A binder for this PqqD family protein from Nocardioides faces a mixed chemical problem. It has to satisfy the backbone of an exposed strand and cover hydrophobic patches on neighbouring helices and strands, while accommodating the charges around them.

Target sequence: MTTTARVRRLPVIDEYVEDGRSAVLVEGHALTLSEIATYVLSCLGEEWSAYDALVATVEAEVGAPAEGSTSEALEQVLRDLAGHRLVELDDSPVG

Starting 66-residue minibinder: NPNWSSTEAITERVPIPEETGRELFALGRQYMAQMRAAGESEVSGIDYLFELLKEARREAEAAAAQ

Folding the sequences together gives this model.
């Protein structure tokens, strides 16, 4: 992602968070989320957040992965979430 | 505590009609509220919820096969 990339949480039909795990209801499916995805979503609101700020926040709490960078690992999590319409990613220049 | 053992975000997925899903999410919350009020500490609302969702799905599949 670029240095101007942003991310935000999208609304769901329902959600239930319990002990670092979560369940969400979207159109046609119920999903369970991993502990890392649950944490990442807890850092986000419906307002846009800077991607680089999110990377720093996540790395401070979770540490870096054994291989690759935190940014690479977080991008994979976010793209999975976006594929299920749980977040929106915007990699456009700031207007 | 979350960790980087996997970057997989979605761990389980159950197809369910929206109205059924809303009802079962409400039941999961109610179950946990009742268990907490009774002092139970070793129960999971998510596990209960997904047991109900899978049962509802199995019943729907059985009905469609008739």
């Amino acid at each position: 992602m670029t240095t101007t990339a942003r991310v935000r949480r999208l609304p769901v039909i329902d959600e239930y968070v319990e002990d670092g795990r979560s369940a969400v209801l979207v159109e046609g499916h119920a999903l369970t989320l991993s502990e890392i995805a649950t944490y990442v979503l807890s850092c986000l609101g419906e307002e846009w957040s800077a991607y680089d700020a999110l990377v720093a926040t996540v790395e401070a709490e979770v540490g870096a992965p054994a291989e690759g960078s935190t940014s690479e690992a977080l991008e994979q999590v976010l793209r999975d979430l976006a594929g299920h319409r749980l977040v929106e990613l915007d990699d456009s220049p700031v207007g | 505590n979350p960790n980087w053992s996997s970057t997989e975000a979605i761990t389980e997925r159950v197809p369910i009609p929206e109205e059924t899903g809303r009802e079962l999410f409400a039941l999961g919350r109610q179950y946990m509220a009742q268990m907490r009020a009774a002092g139970e500490s070793e129960v999971s609302g998510i596990d209960y919820l997904f047991e109900l969702l899978k049962e509802a799905r199995r019943e729907a599949e059985a009905a469609a096969a008739q």

Every structure and outcome here is computed, and none has been checked by experiment. Edits are always to the binder, and the starting design is the first lead.

## Candidate 1

Q: What do isoleucine 16 to serine and phenylalanine 50 to serine do? Loop residue Ile16 touches target His29 and bonds to Gly28 through its backbone; Phe50, in the second helix, covers target Ala30, Leu31 and Thr32.

A: The prediction is level, so the lead stays. Ser16 keeps both contacts, while Ser50 loses steady contact, suggesting that the ring is dispensable here.

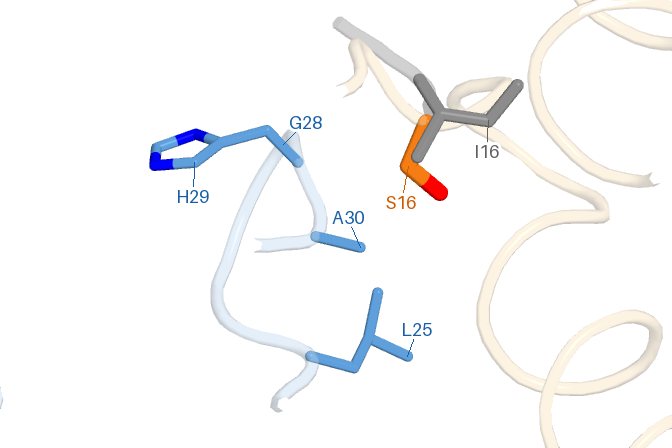
Isoleucine 16 to serine near target Gly28 and His29, with the old side chain gray, the new one orange and target residues blue. Only one of the repeated predictions is pictured each time, with dashes for its possible hydrogen bonds; some don't hold up in repeat predictions, and the text doesn't count them.

## Candidate 2

Q: How about phenylalanine 25 to glutamine with isoleucine 46 to valine? Phe25, in the first helix, lies across target Asp14, Glu15 and Ala23 to Leu25; Ile46, in the second, meets target Tyr16, Glu18 and Arg21 to Ala23.

A: This comes out behind in the prediction and is dropped. Gln25 only hydrogen-bonds to target Asp14, and Val46 loses target Glu18 and Ala23 while gaining Thr32. Reduced hydrophobic cover is a plausible cause.

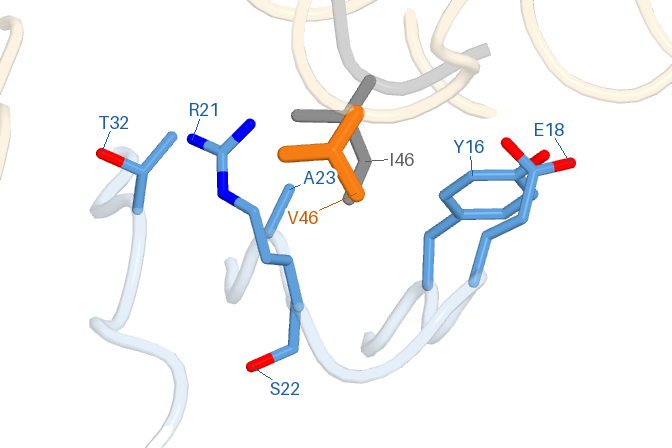
Isoleucine 46 to valine beside target Tyr16, Arg21 and Ser22.

## Candidate 3

Q: What follows from glutamate 8 to serine and arginine 13 to tyrosine? Glu8's loop backbone bonds to target Ser34; strand residue Arg13 rests on target Leu31 and hydrogen-bonds to His29.

A: The prediction hardly moves, and neither edit is kept. Ser8 preserves the backbone bond, while Tyr13 trades its hydrogen bond for contact with target His84.

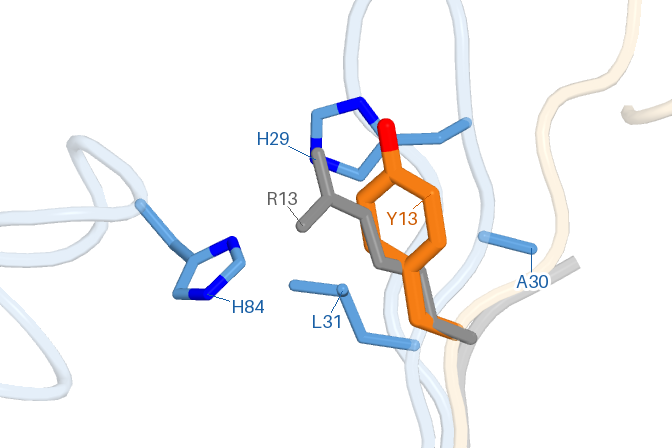
Arginine 13 to tyrosine among target His29, Leu31 and His84.

## Candidate 4

Q: And alanine 9 to threonine with proline 15 to glutamate? Ala9, just before the strand, pairs with target Ser34 and touches Leu81; Pro15, at the strand's end, rests on target His29.

A: The pair comes out ahead in the prediction and becomes the current lead. Thr9 additionally reaches target Ala37, Val77 and Asp80, while binder Glu15 only grazes the target. Better filling by threonine's branched side chain may explain the gain, though neither edit is tested alone.

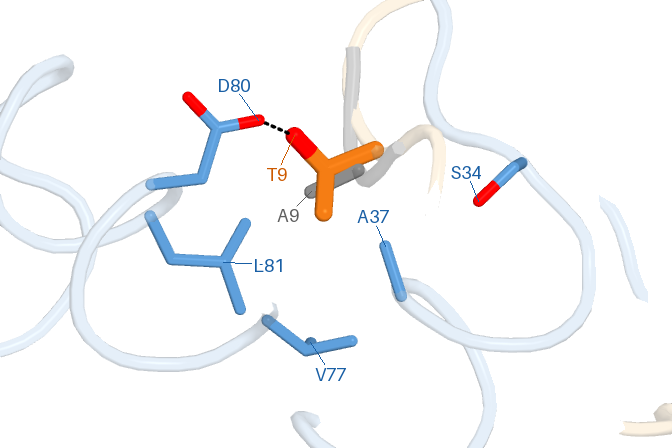
Alanine 9 to threonine among target Ala37, Val77, Asp80 and Leu81.

## Candidate 5

Q: Where do threonine 11 to glutamine and glycine 28 to asparagine lead? Strand residue Thr11 hydrogen-bonds to target Thr32 and touches Ser34; binder Gly28, in the first helix, has no steady contact.

A: Ahead in the prediction, and both edits join the current lead. Gln11 keeps the backbone pairing and hydrogen-bonds to target Arg21, which loses its salt bridge to binder Asp47. Asn28 brushes target Tyr16. Glutamine's reach may help, as may replacing a flexible glycine within a helix.

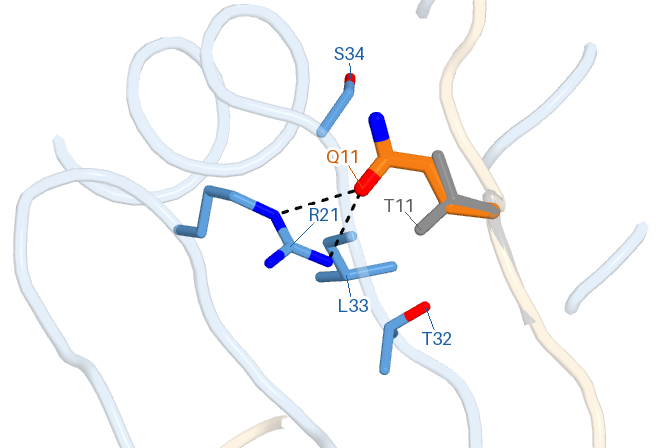
Threonine 11 to glutamine near target Arg21, Thr32 and Ser34.

## Candidate 6

Q: What of proline 2 to alanine with isoleucine 46 to valine? Pro2, in the opening loop, touches target Glu35, Ile36 and Tyr39; Ile46 now meets target Tyr16, Glu18, Arg21, Ser22 and Thr32.

A: It ties with the current lead, which stays. Ala2 keeps the same neighbours, and Val46 loses only target Glu18. The returning salt bridge between binder Asp47 and target Arg21 may compensate.

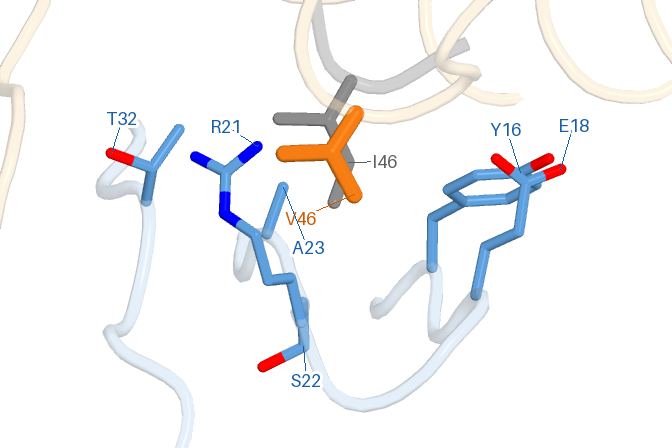
Isoleucine 46 to valine near target Glu18, Arg21 and Thr32.

## Candidate 7

Q: Does asparagine 1 to serine alter the picture for isoleucine 46 to valine? Terminal Asn1 grazes target Glu35, and Ile46 sits against target Tyr16, Glu18 and Arg21.

A: The prediction is level again, and nothing is adopted. Ser1 is equally peripheral, and Val46 behaves as before.

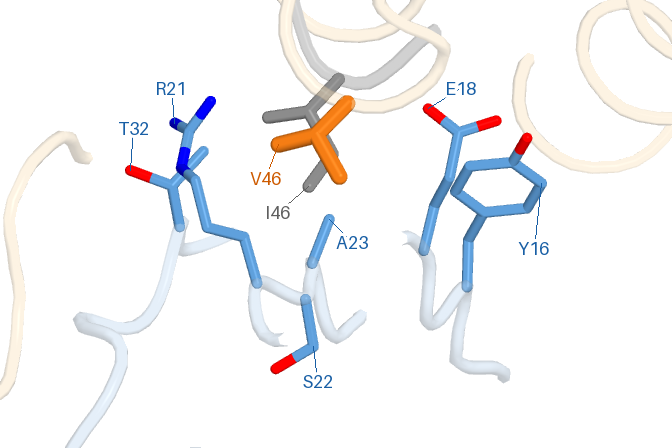
Isoleucine 46 to valine with target Tyr16, Glu18 and Ser22.

## Candidate 8

Q: Suppose threonine 7 to glycine accompanies isoleucine 46 to valine? Loop residue Thr7 hydrogen-bonds to target Gln76 and touches Val77; Ile46's backbone bonds to target Glu18.

A: Neither design pulls ahead, so the lead holds. Those contacts all disappear, but binder Thr9 gains a hydrogen bond to target Asp80, perhaps offsetting the loss.

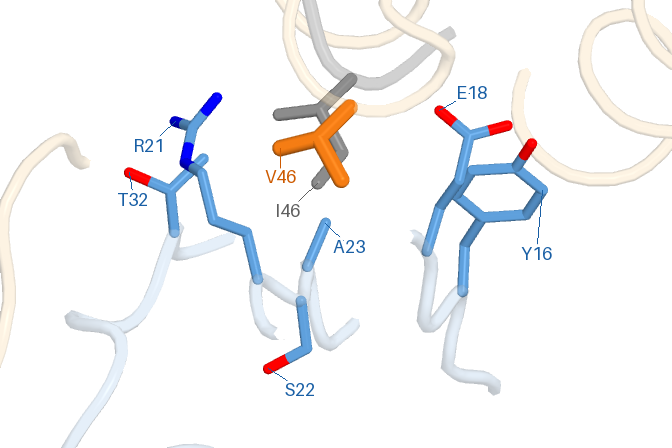
Isoleucine 46 to valine amid target Tyr16, Arg21 and Thr32.

## Candidate 9

Q: How do glutamate 12 to aspartate and glutamate 18 to lysine fare? Strand residue Glu12 pairs with target Thr32; binder Glu18, in the first helix, touches target Ile13.

A: They finish even with the current lead and are set aside. Asp12 maintains the pairing. Lys18 adds a salt bridge to target Glu27 without predicted benefit, possibly because water competes for exposed charges.

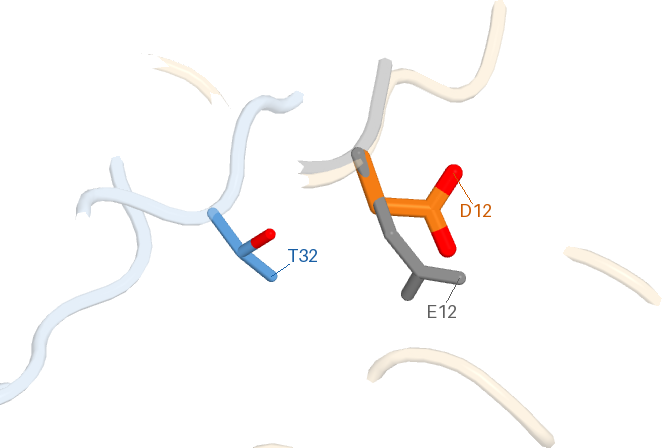
Glutamate 12 to aspartate beside target Thr32.

## Candidate 10

Q: What comes of arginine 13 to leucine and asparagine 28 to isoleucine? Arg13 lies on target His29 and Leu31, and Asn28 skims target Tyr16.

A: No appreciable change is predicted, and the lead remains. Leu13 covers the same residues, suggesting that charge is unnecessary there. Ile28 settles against target Tyr16.

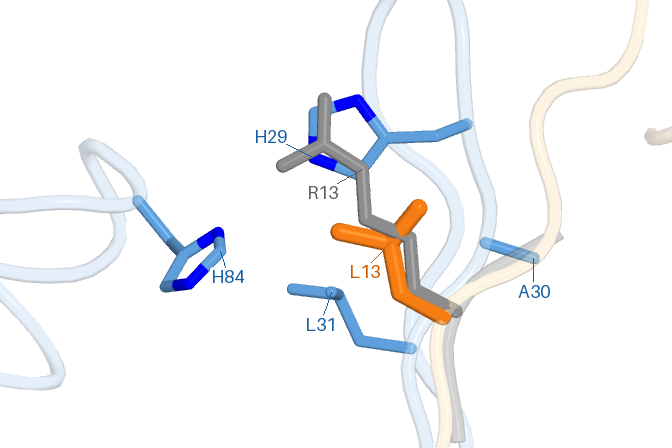
Arginine 13 to leucine beside target His29 and Leu31.

## Candidate 11

Q: What happens with isoleucine 10 to serine and serine 44 to leucine? Both are loop residues: Ile10 touches target Leu31 and His84, and Ser44 hydrogen-bonds to target Glu18.

A: The result is a draw, leaving the lead unchanged. Ser10 bonds to the backbone of target Thr32, and Leu44 leans on target Glu18. The opposite exchanges of packing and hydrogen bonding may balance.

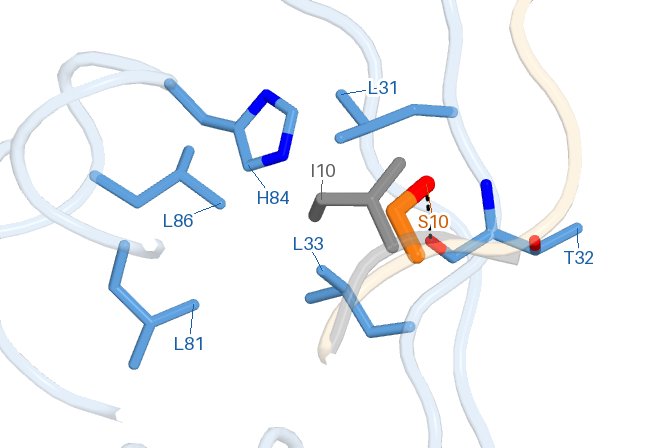
Isoleucine 10 to serine near target Leu31, Thr32 and His84.

## Candidate 12

Q: How about glutamate 12 to leucine and aspartate 47 to leucine? Glu12 pairs with target Thr32, while Asp47, in the second helix, hardly touches target Arg21.

A: The prediction puts this far behind, and it is discarded. Leu12 keeps the pairing. Leu47 presses against target Tyr16, Glu18 and Arg21 to Ala23, and binder residues 44 to 46 lose their hydrogen bonds to target Glu18. Leu47 may be displacing the start of its helix.

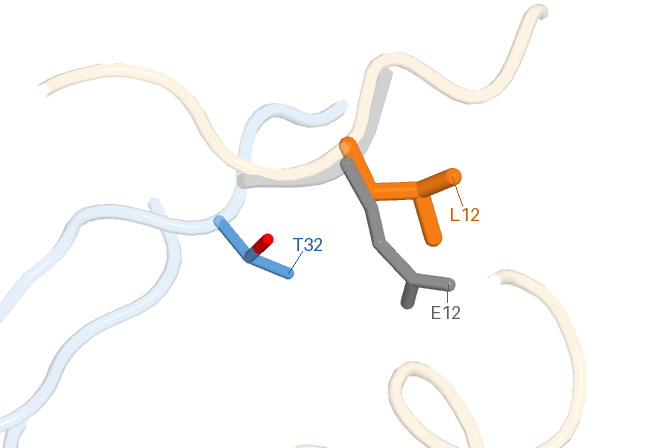
Glutamate 12 to leucine beside target Thr32.

## Candidate 13

Q: What do glutamate 8 to glutamine and arginine 22 to glutamate bring? Glu8's backbone bonds to target Ser34; Arg22, in the first helix, touches target Ile13.

A: They come out level and are not retained. Both contacts survive, and Glu22 also meets target Leu25, so these charges seem to matter little.

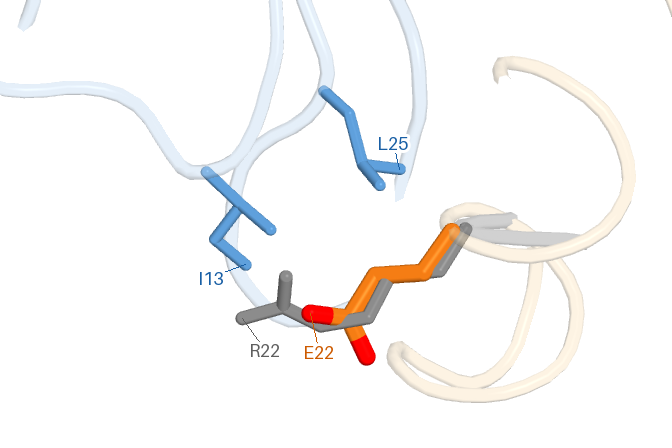
Arginine 22 to glutamate near target Ile13 and Leu25.

## Candidate 14

Q: And methionine 32 to histidine with isoleucine 46 to histidine? Met32, in the first helix, grazes target Tyr16 and Glu18; Ile46 spans the target patch between Tyr16 and Thr32.

A: This falls far behind in the prediction, so the lead stands. His32 barely reaches the target. His46 bonds to the backbone of target Arg21 and Ser22 but leaves Tyr16 and Thr32, both of which valine covers. A polar ring may fit poorly here, though losing methionine could also unsettle the binder's fold.

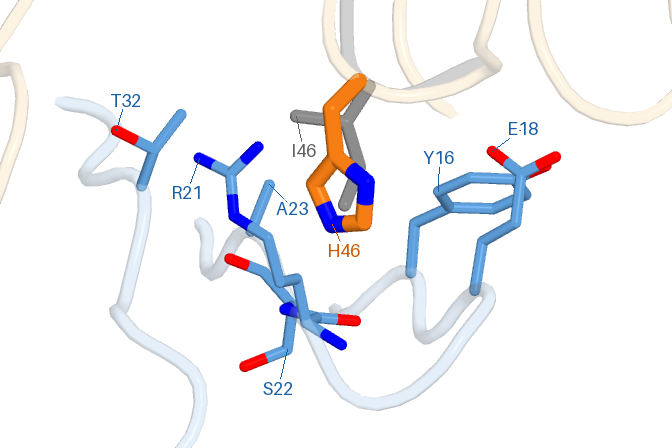
Isoleucine 46 to histidine near target Glu18, Arg21 and Ser22.

## Candidate 15

Q: What results from tryptophan 4 to arginine and arginine 13 to phenylalanine? Loop residue Trp4 nestles among target Ile36, Val58, Val62, Pro65 and Leu74, bonding to Gly63's backbone; Arg13 covers target His29 and Leu31.

A: The candidate comes out behind in the prediction and is dropped. Arg4 has no steady contact, and binder Pro2 lets go too. Phe13 adds target His84, like the tolerated tyrosine, so the likely cause is that charged arginine cannot replace tryptophan in a hydrophobic pocket.

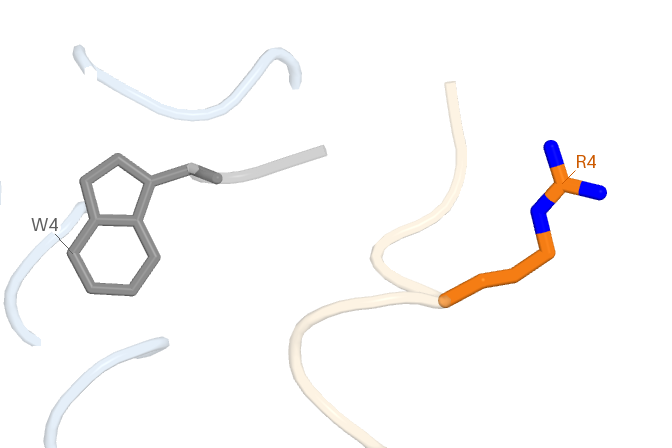
Tryptophan 4 to arginine, with the old binder laid onto the new pose and no target residue close enough to draw.

## Candidate 16

Q: What about isoleucine 10 to glycine and glycine 45 to leucine? Ile10 rests on target Leu31 and His84; Gly45 opens the second helix and bonds through its backbone to target Glu18.

A: It lands far behind in the prediction, and neither edit survives. Gly10 makes only faint contact. Leu45 keeps its bond and touches target Tyr16, but binder Arg36 loses its salt bridge to target Glu18. Since serine is tolerated at 10, glycine's flexibility or crowding at 45 may be responsible.

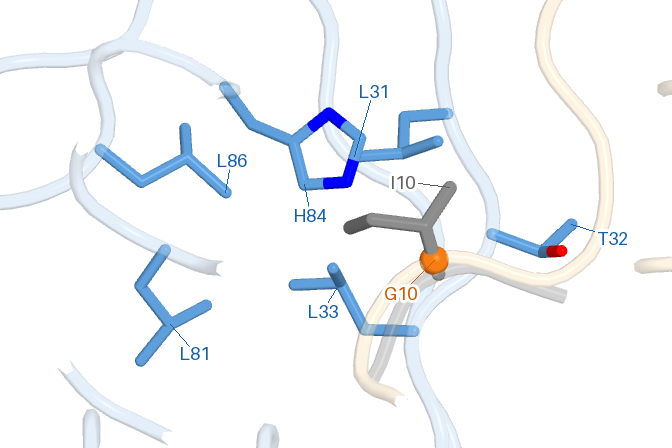
Isoleucine 10 to glycine near target Leu31, Leu33 and His84.

## Candidate 17

Q: Do glutamate 8 to aspartate and glutamate 12 to aspartate matter? Their backbones bond to target Ser34 and Thr32, respectively.

A: The prediction stays level, and the lead is kept. The bonds persist, as expected for contacts that need little from side-chain length.

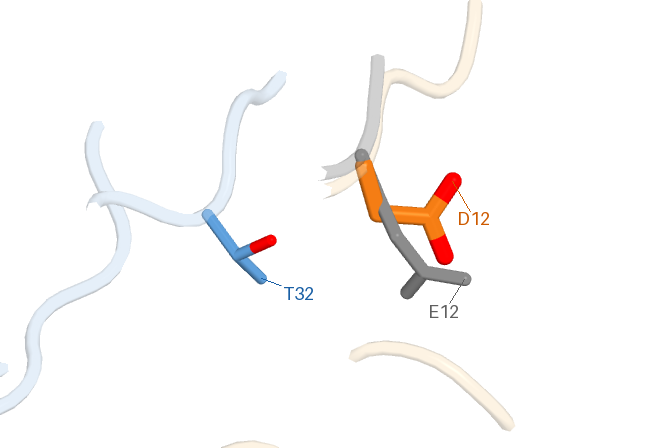
Glutamate 12 to aspartate next to target Thr32.

## Candidate 18

Q: How does glutamate 8 to aspartate combine with phenylalanine 25 to glutamine? Glu8 bonds to target Ser34; Phe25 now covers target Asp14 to Tyr16, Ala23 to Leu25, and Ala30.

A: Behind in the prediction, so the pair is dropped. Asp8 keeps its bond, but Gln25 touches only target Asp14. Both candidates with Gln25 trail, while their partner edits are tolerated elsewhere, which points to the lost aromatic ring.

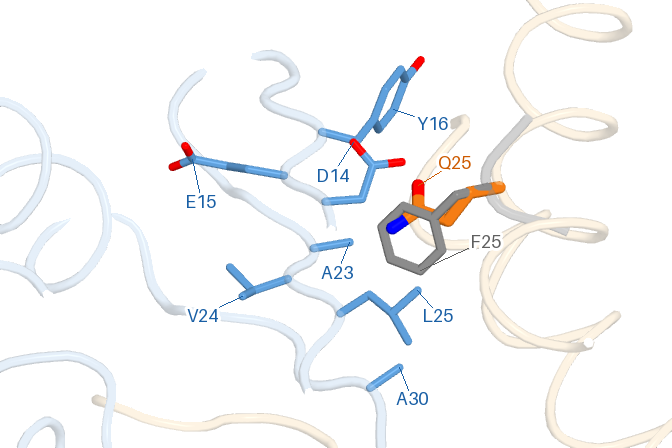
Phenylalanine 25 to glutamine near target Asp14, Tyr16 and Leu25.

## What the target wants

The best design overall is candidate 5, with a confidently predicted interface. It carries alanine 9 to threonine, threonine 11 to glutamine, proline 15 to glutamate and glycine 28 to asparagine.

Final sequence: NPNWSSTETIQERVEIPEETGRELFALNRQYMAQMRAAGESEVSGIDYLFELLKEARREAEAAAAQ

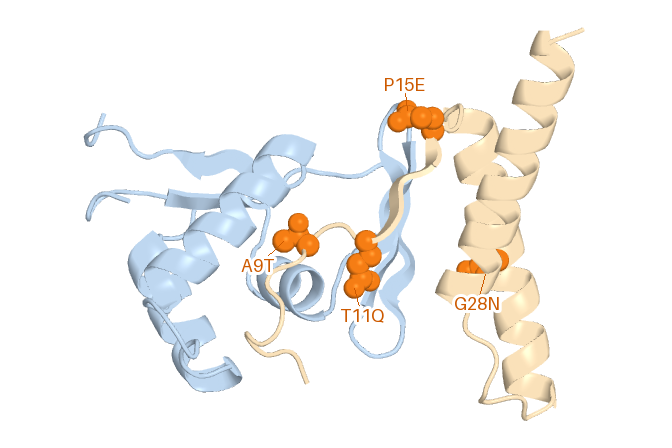
The final complex, target pale blue and binder pale orange, with side chains that differ from the start as orange spheres.

The predictions favor a binder strand paired along target Gly28 to Ser34, flanked by hydrophobic anchors. On the binder, these are tryptophan at 4 for the helical pocket, phenylalanine at 25 across the target's strands, and isoleucine or valine at 46 beside target Tyr16. Threonine at 9 and a long, polar glutamine at 11 appear useful, although each arrives with a partner edit. Binder positions 8, 13 and 22 tolerate varied chemistry.

The predictions disfavor arginine at 4 and glutamine at 25. The largest setbacks come from paired edits that include leucine at 45 or 47, or histidine at 46, so the start of the second helix seems best left compact, with its backbone free to bond to target Glu18.